# Fitting a nanobody to YaaA

A valine sits in a helix of YaaA, a bacterial S4 domain-containing protein, with a lysine on one side and a leucine on the other. An aspartate follows in the next loop, so this short stretch offers greasy surface and both kinds of charge. YaaA was the target of a nanobody design run in which a script chose substitutions and tried each variant on the best design so far.

The target sequence: MQIVKIDTPYITLGQLLKVLDVIQTGGQAKWFLAEHVVKVNGEEEDRRGRKIYPQDIVEIDGLEPVRVVAD

The starting nanobody: QLQLVESGGGLVQAGGSMRLSCAASRNSDFSAMGWHRQAPGKQRELVAKISNGITILADSVKGRFTISRDNTKNTVYLQMNSLKVEDTAVYYCAAKVTGPSDWYWGQGTQVTVSS

In silico complex, binder last:
Amino acid sequence: MQIVKIDTPYITLGQLLKVLDVIQTGGQAKWFLAEHVVKVNGEEEDRRGRKIYPQDIVEIDGLEPVRVVAD
Amino acid sequence: QLQLVESGGGLVQAGGSMRLSCAASRNSDFSAMGWHRQAPGKQRELVAKISNGITILADSVKGRFTISRDNTKNTVYLQMNSLKVEDTAVYYCAAKVTGPSDWYWGQGTQVTVSS
């Protein structure tokens, strides 16, 4: 489990993928989500604009699960 | 040539505190800086990373370790509190320059936590 602390009310899934170094640019997020299974709180998600809030759990193919928390 | 220089490691008693520092040998536009560690017989693992104001922490150090960055000097710090014997490892500084680049790694500094 990785802990991601955010200092904003939320971040987008695309922003999260960049911070985790899974993609290099926001434009790559659409391709990544088309080719890999990503879940937010157990539900599959394919939108890079999905808002991720504190206490959400994000599961990404090939990575440890991520919990987002408020800073 | 860009180099990362770690300092602050050593021997500390369990329950104690220690601060690690890592300075880049020259100013660069770093998109991320952070710390990994490798205990004997284990794979290197992420401890903490800071990128664009967002902090990533390993669950095992949540509430005990804090990462911070001094952009003026291209320096990253790891404040380690409530240290445990299982925190014993070589701690490596890592940094990534903005753009298409690989991670740069420091030489590592030993942290040993004794009971």
């Amino acid at each position: 489990m990785q802990i991601v602390k955010i200092d904003t009310p939320y971040i987008t899934l695309g922003q999260l993928l960049k911070v985790l170094d899974v993609i290099q640019t926001g434009g790559q997020a659409k391709w990544f989500l088309a080719e890999h299974v990503v879940k937010v709180n157990g539900e599959e998600e394919d939108r890079r604009g999905r808002k991720i809030y504190p206490q959400d759990i994000v599961e990404i193919d090939g990575l440890e699960p991520v919990r987002v928390v408020a800073d | 040539q860009l180099q990362l220089v770690e300092s602050g490691g050593g021997l500390v008693q369990a329950g104690g505190s220690m601060r690690l520092s890592c300075a880049a040998s020259r100013n660069s536009d770093f998109s991320a800086m952070g710390w990994h560690r490798q205990a004997p017989g284990k794979q290197r693992e992420l401890v903490a990373k800071i990128s664009n104001g967002i902090t990533i922490l390993a669950d095992s150090v949540k509430g005990r370790f804090t990462i911070s960055r001094d952009n003026t000097k291209n320096t990253v710090y790891l404040q380690m509190n409530s240290l445990k014997v299982e925190d014993t490892a070589v701690y490596y500084c890592a940094a990534k320059v903005t753009g298409p680049s690989d991670w740069y790694w420091g030489q590592g500094t030993q942290v040993t936590v004794s009971s």

Every structure and every verdict on binding here was computed, and none was tested by experiment. Residues are numbered sequentially along each chain, without an antibody numbering scheme.

## The CDR2 and CDR3 loops

The first variant carried G53M in the nanobody's CDR2 loop, and as far as predicted binding went, it was detrimental. Methionine put a long, greasy side chain where glycine had none. Neither the starting design nor this variant could be placed reliably on YaaA, so there were no contacts to explain the loss.

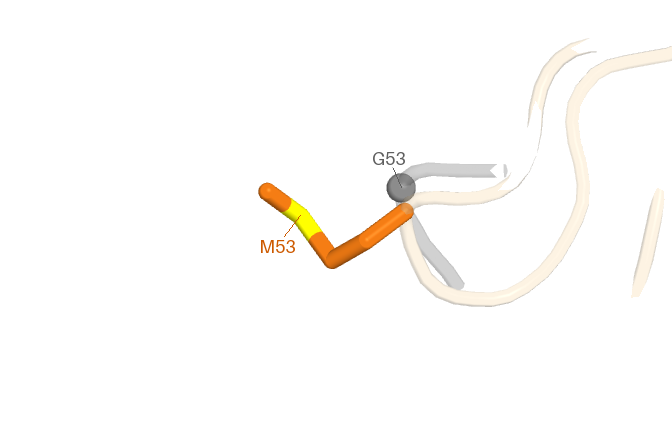
G53M, with no target residue near enough to draw; close-ups show the old side chain in gray, the new one in orange and target residues in blue. Dashes in these pictures mark polar contacts in a single prediction; some don't hold up in repeat predictions, and the text doesn't count them.

With S51G, also in CDR2, the nanobody was expected to bind worse than the starting design. Glycine removed a hydroxyl and allowed the backbone more freedom, but the binding position remained too uncertain to say whether either mattered.

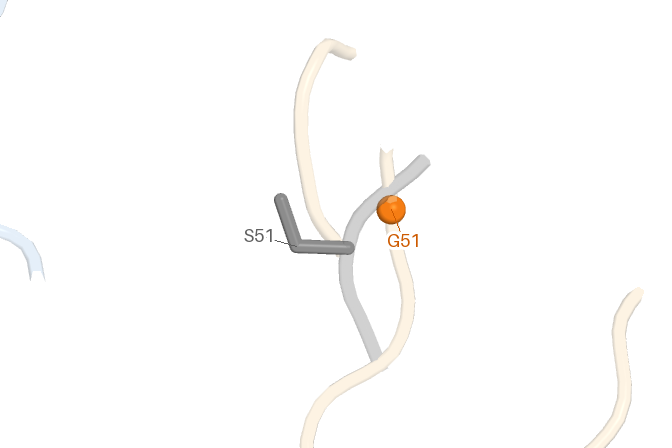
S51G, with no target residue in drawing range.

G53Y, compared with the starting design, was predicted to reduce affinity. Again no dependable pose emerged. Since methionine had also done poorly here, the loop may have needed a bend that glycine makes more easily than larger residues.

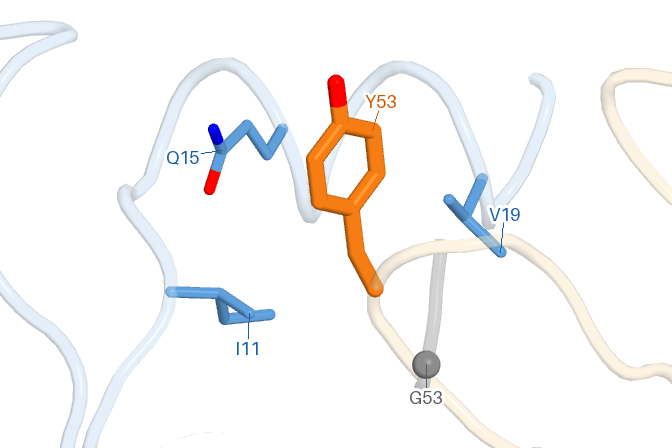
G53Y near target I11, Q15 and V19, with the old binder laid onto the new pose.

According to the prediction, the variant combining G53N with K96F in CDR3 bound worse than the starting design. It replaced the same glycine and traded a positive charge for an aromatic ring. With no trustworthy pose, neither substitution could be singled out, and the starting design stayed in place.

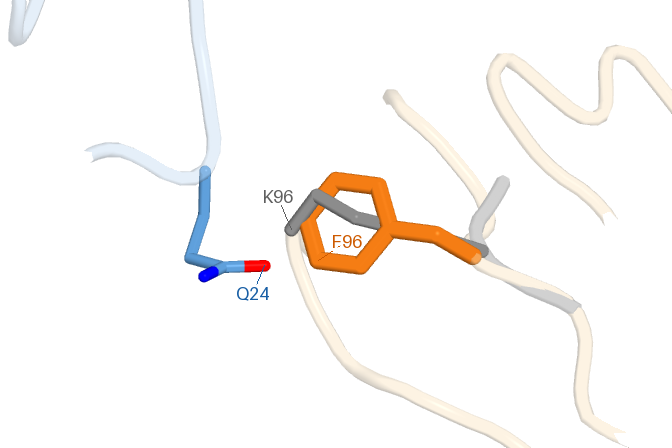
K96F near target Q24, with the old binder laid onto the new pose.

Pairing I56V in CDR2 with P100A in CDR3 was beneficial for predicted binding, and this variant became the best design so far. The nanobody now had a well-defined position on YaaA. Its V56 rested against Q2 and V4 in the target's first strand and V19 and L20 in the helix, while its A100 grazed target Q24.

Valine is a carbon smaller than isoleucine, and alanine frees a backbone that proline constrains. Either could have eased the fit, but they were never tried separately.

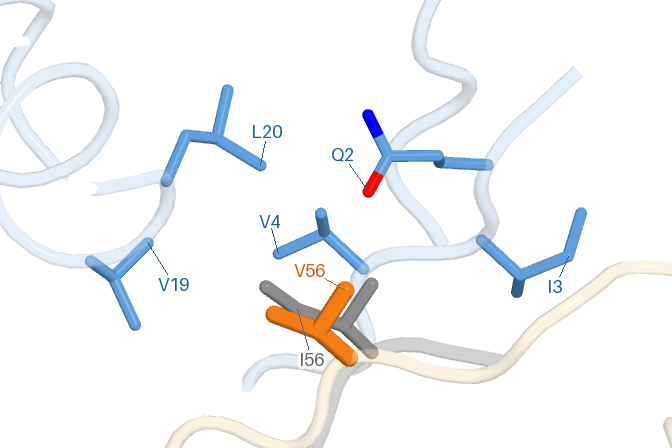
I56V with target Q2, I3, V4, V19 and L20.

## Along the target's first strand

Once T55I was made, the nanobody was expected to bind better, and the substitution was carried forward. T55 had formed a backbone-to-backbone hydrogen bond with target K5. Isoleucine kept that bond and also packed against K5, plausibly because the long hydrocarbon stem of a lysine suits a nonpolar neighbor.

Other contacts moved too. The nanobody's S51 began to press against target V19 and hydrogen-bond to its backbone. Meanwhile its V56 let go of target V19 and L20, and its W103 lost a hydrogen bond to target D21.

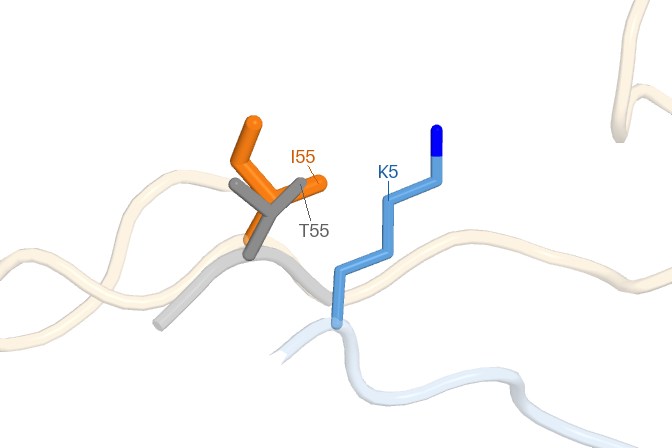
T55I beside target K5.

K49L together with I55K was predicted to reduce affinity sharply compared with the best design so far. The nanobody's K49 had formed a salt bridge with target D21, which leucine could not make. I55K, for its part, put a positive charge where isoleucine had lain against the positive target K5. The variant had no reliable pose, and either substitution or both could have been responsible.

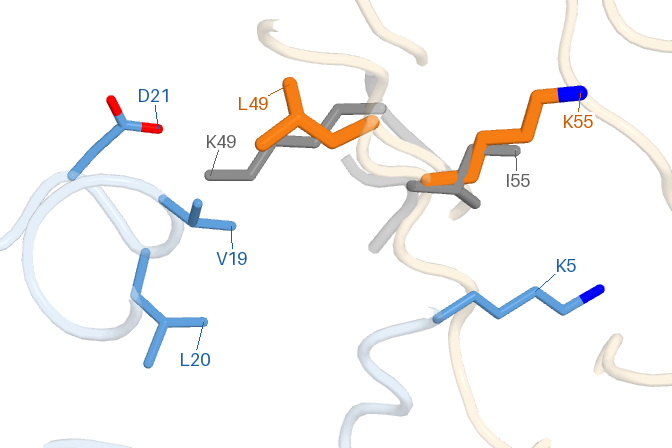
K49L and I55K laid onto the earlier pose, with target K5, V19, L20 and D21.

## Around the helix

The S51A variant, according to the prediction, bound worse than the best design so far. Serine's hydrogen bond to the backbone of target V19 disappeared, and alanine only brushed that residue, which suggests that the hydroxyl helped hold CDR2 against the helix. At target D21, the salt bridge from the nanobody's K49 was lost and the hydrogen bond from its W103 returned.

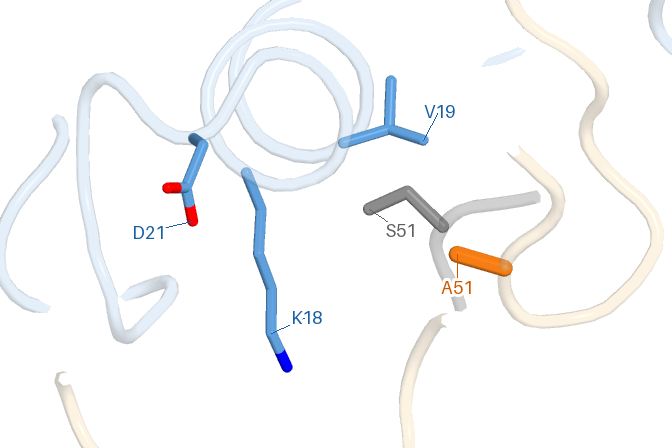
S51A with target K18, V19 and D21.

For modelled binding, N52F was beneficial, and it joined the best design so far. Asparagine had hardly reached target K18, whereas phenylalanine lay against both K18 and V19. Its ring probably covered nonpolar surface that a small amide could not.

Here too, the nanobody's K49 lost its salt bridge to target D21 while W103 regained its hydrogen bond. The same exchange had accompanied the opposite outcome with S51A, so it was unlikely to be decisive.

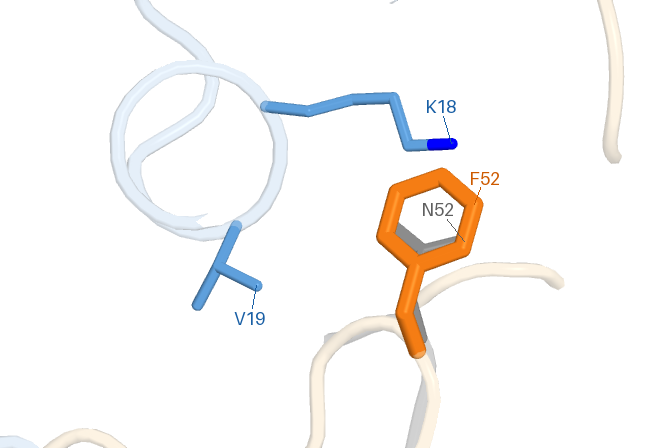
N52F with target K18 and V19.

## CDR3 and the middle of CDR2

With T98V in CDR3, the nanobody was expected to bind far worse. T98 had made no consistent contact with YaaA, yet the variant lost its well-defined pose, so the contacts offered no explanation. Valine resembles threonine in shape but lacks its hydroxyl, which may have supported the loop's own structure.

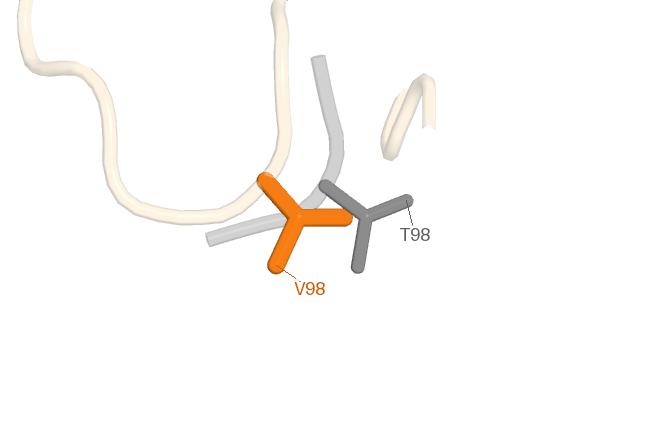
T98V, with no target residue close enough to show.

I54L, set against the best design so far, was predicted to reduce affinity greatly. The nanobody's I54 had packed against target V19, and with leucine the complex could no longer be modelled with confidence. The two side chains are the same size and similarly greasy but branch at different carbons, so shape seems to have mattered here.

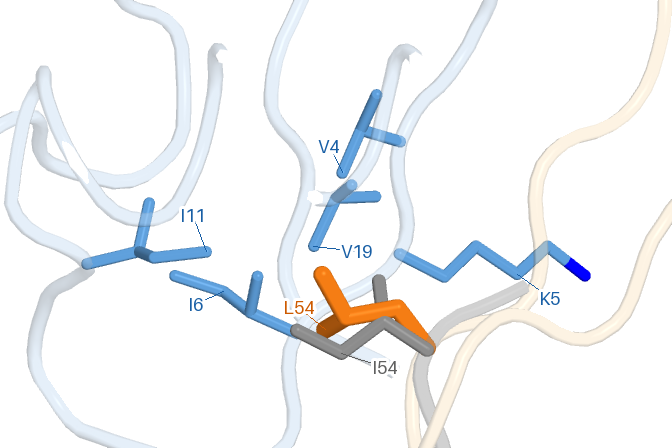
I54L laid onto the earlier pose, with target V4, K5, I6, I11 and V19.

## Where the helix meets the loop

According to the prediction, the K49E variant bound far worse than the best design so far. By this stage the nanobody's K49 was hydrogen-bonded to the backbone of target V19. Glutamate's side chain cannot donate such a bond, and its negative charge may also have been repelled by target D21. No dependable pose remained.

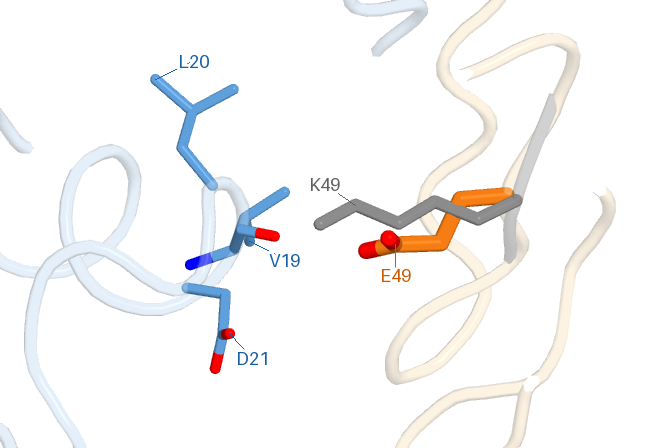
K49E laid onto the earlier pose, with target V19, L20 and D21.

As far as predicted binding went, K49R was strongly detrimental. Arginine kept the positive charge, yet lysine's bond to target V19 gave way to an uncertain pose. Charge alone was apparently not enough, perhaps because arginine's broad, flat tip did not fit where lysine's compact amine had.

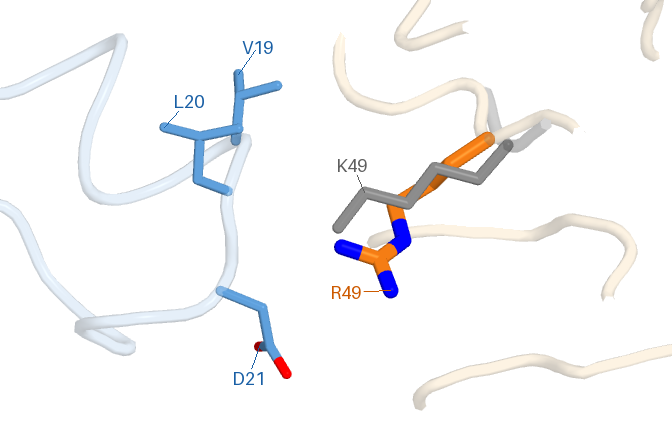
K49R with target V19, L20 and D21.

With K49G, the nanobody was expected to bind far worse than the best design so far. The hydrogen bond to target V19 vanished, glycine merely skimmed target I23, and the pose shifted. The nanobody's L46 and S51 now leaned on target I23, and its I54 on target I11. Its S51 lost hold of target V19, and its D59 came away from target I3. The new packing evidently did not make up for the old arrangement.

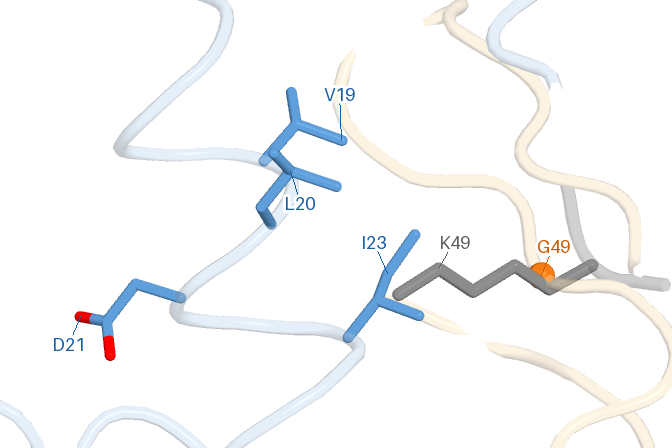
K49G with target V19, L20, D21 and I23.

S51D was predicted to cut affinity steeply relative to the best design so far. Serine had nestled against target V19 and bonded to its backbone, while the aspartate variant had no settled position. The end of a helix exposes carbonyl oxygens, which would be expected to welcome a small hydroxyl donor and disfavor a negative charge, especially with target D21 nearby.

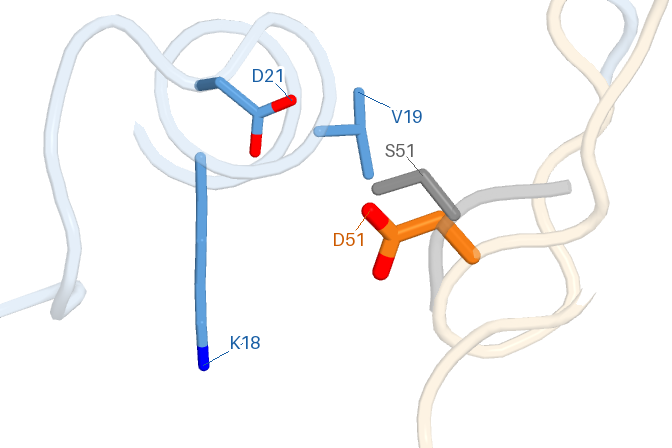
S51D with target K18, V19 and D21.

In the prediction, the F52I variant bound far worse than the best design so far. Where phenylalanine had covered target K18 and V19, isoleucine made no lasting contact, and the neighboring S51 lost both its packing and its hydrogen bond with target V19.

The nanobody's K49 regained its salt bridge to target D21, and its G53 formed a backbone hydrogen bond with target D7, but these did not compensate. Position 52 seemed to need the reach or flatness of the ring as well as its greasiness.

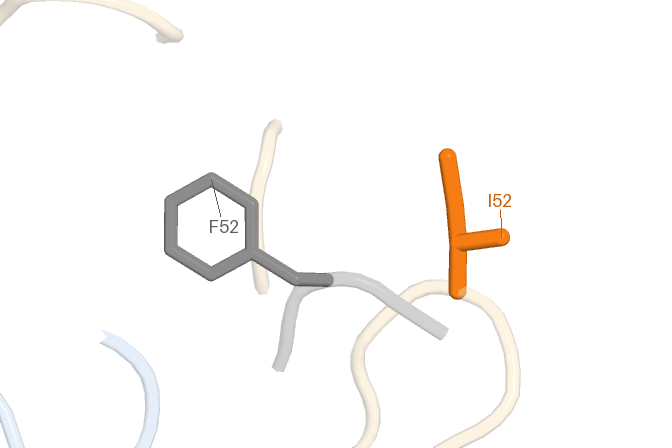
F52I, with the old binder laid onto the new pose and no target residue near enough to draw.

## The rim of the interface

A100Q was about neutral for predicted binding, so alanine stayed. Both side chains made only glancing contact with target Q24. Glutamine's extra length and polar amide apparently found little to engage and little to collide with.

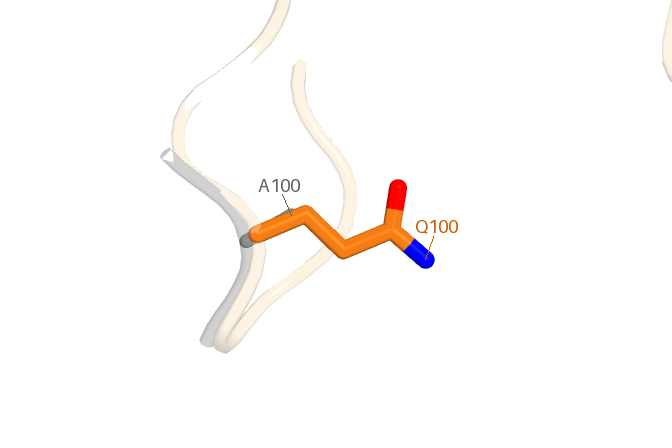
A100Q, with no target residue in drawing range.

With A58V, the nanobody was expected to bind better than the best design so far, and the substitution was kept. Alanine and valine each just brushed target M1, so the contacts did not explain the gain. Valine favors an extended backbone and may have steadied this stretch beside the target's strand.

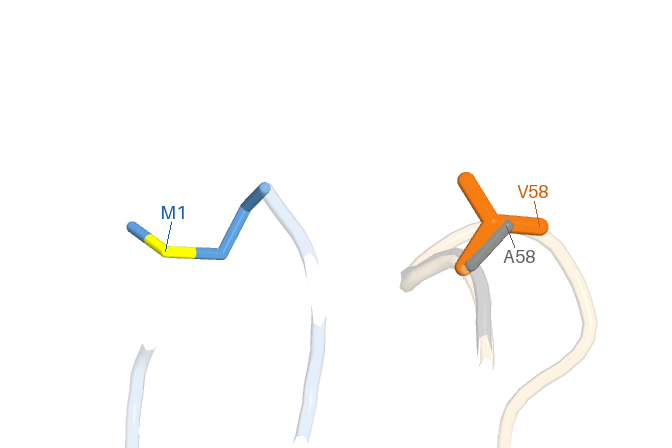
A58V beside target M1.

## The whole interface

That variant was the best design overall. It carried N52F, T55I, I56V, A58V and P100A, had a confidently modelled interface, and was predicted to bind far better than the starting nanobody.

The final sequence: QLQLVESGGGLVQAGGSMRLSCAASRNSDFSAMGWHRQAPGKQRELVAKISFGIIVLVDSVKGRFTISRDNTKNTVYLQMNSLKVEDTAVYYCAAKVTGASDWYWGQGTQVTVSS

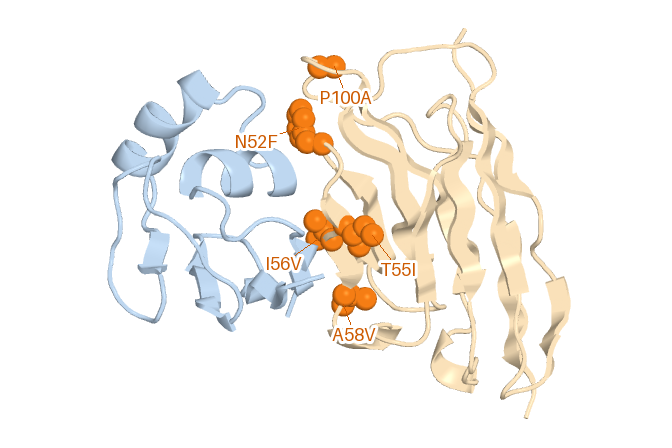
The final complex, with the target in pale blue, the nanobody in pale orange and the side chains that differ from the start as orange spheres.

## What YaaA wants from a binder

The predictions favored a CDR2 that gathered around target V19 and the end of its helix. Lysine at binder position 49 and serine at 51 hydrogen-bonded to the V19 backbone, and isoleucine at 54 packed against the same residue. Phenylalanine suited position 52, and in the final model it rested on target K18.

Along the target's first strand, they favored backbone pairing supported by nonpolar side chains. The binder's I55, L57 and framework residue D59 bonded to the backbones of target K5, I3 and M1, respectively, while its V56 lay against target V4. Valine was preferred to alanine at 58, for reasons that remained unclear.

CDR3 covered the loop after the helix. There the binder's K96 formed a salt bridge and its W103 a hydrogen bond with target D21, and its S101 packed against target Q24, although no variant tested these residues individually. Position 100 accepted alanine or glutamine about equally.

The predictions argued against acidic residues at binder positions 49 and 51, removing the hydroxyl at 51, and bulky replacements for G53. They also warned against trusting mild-looking swaps, since K49R, F52I, I54L and T98V each cost a great deal of predicted affinity. Around the helix, they favored side chains with the particular shape to fit as well as the matching charge or greasiness.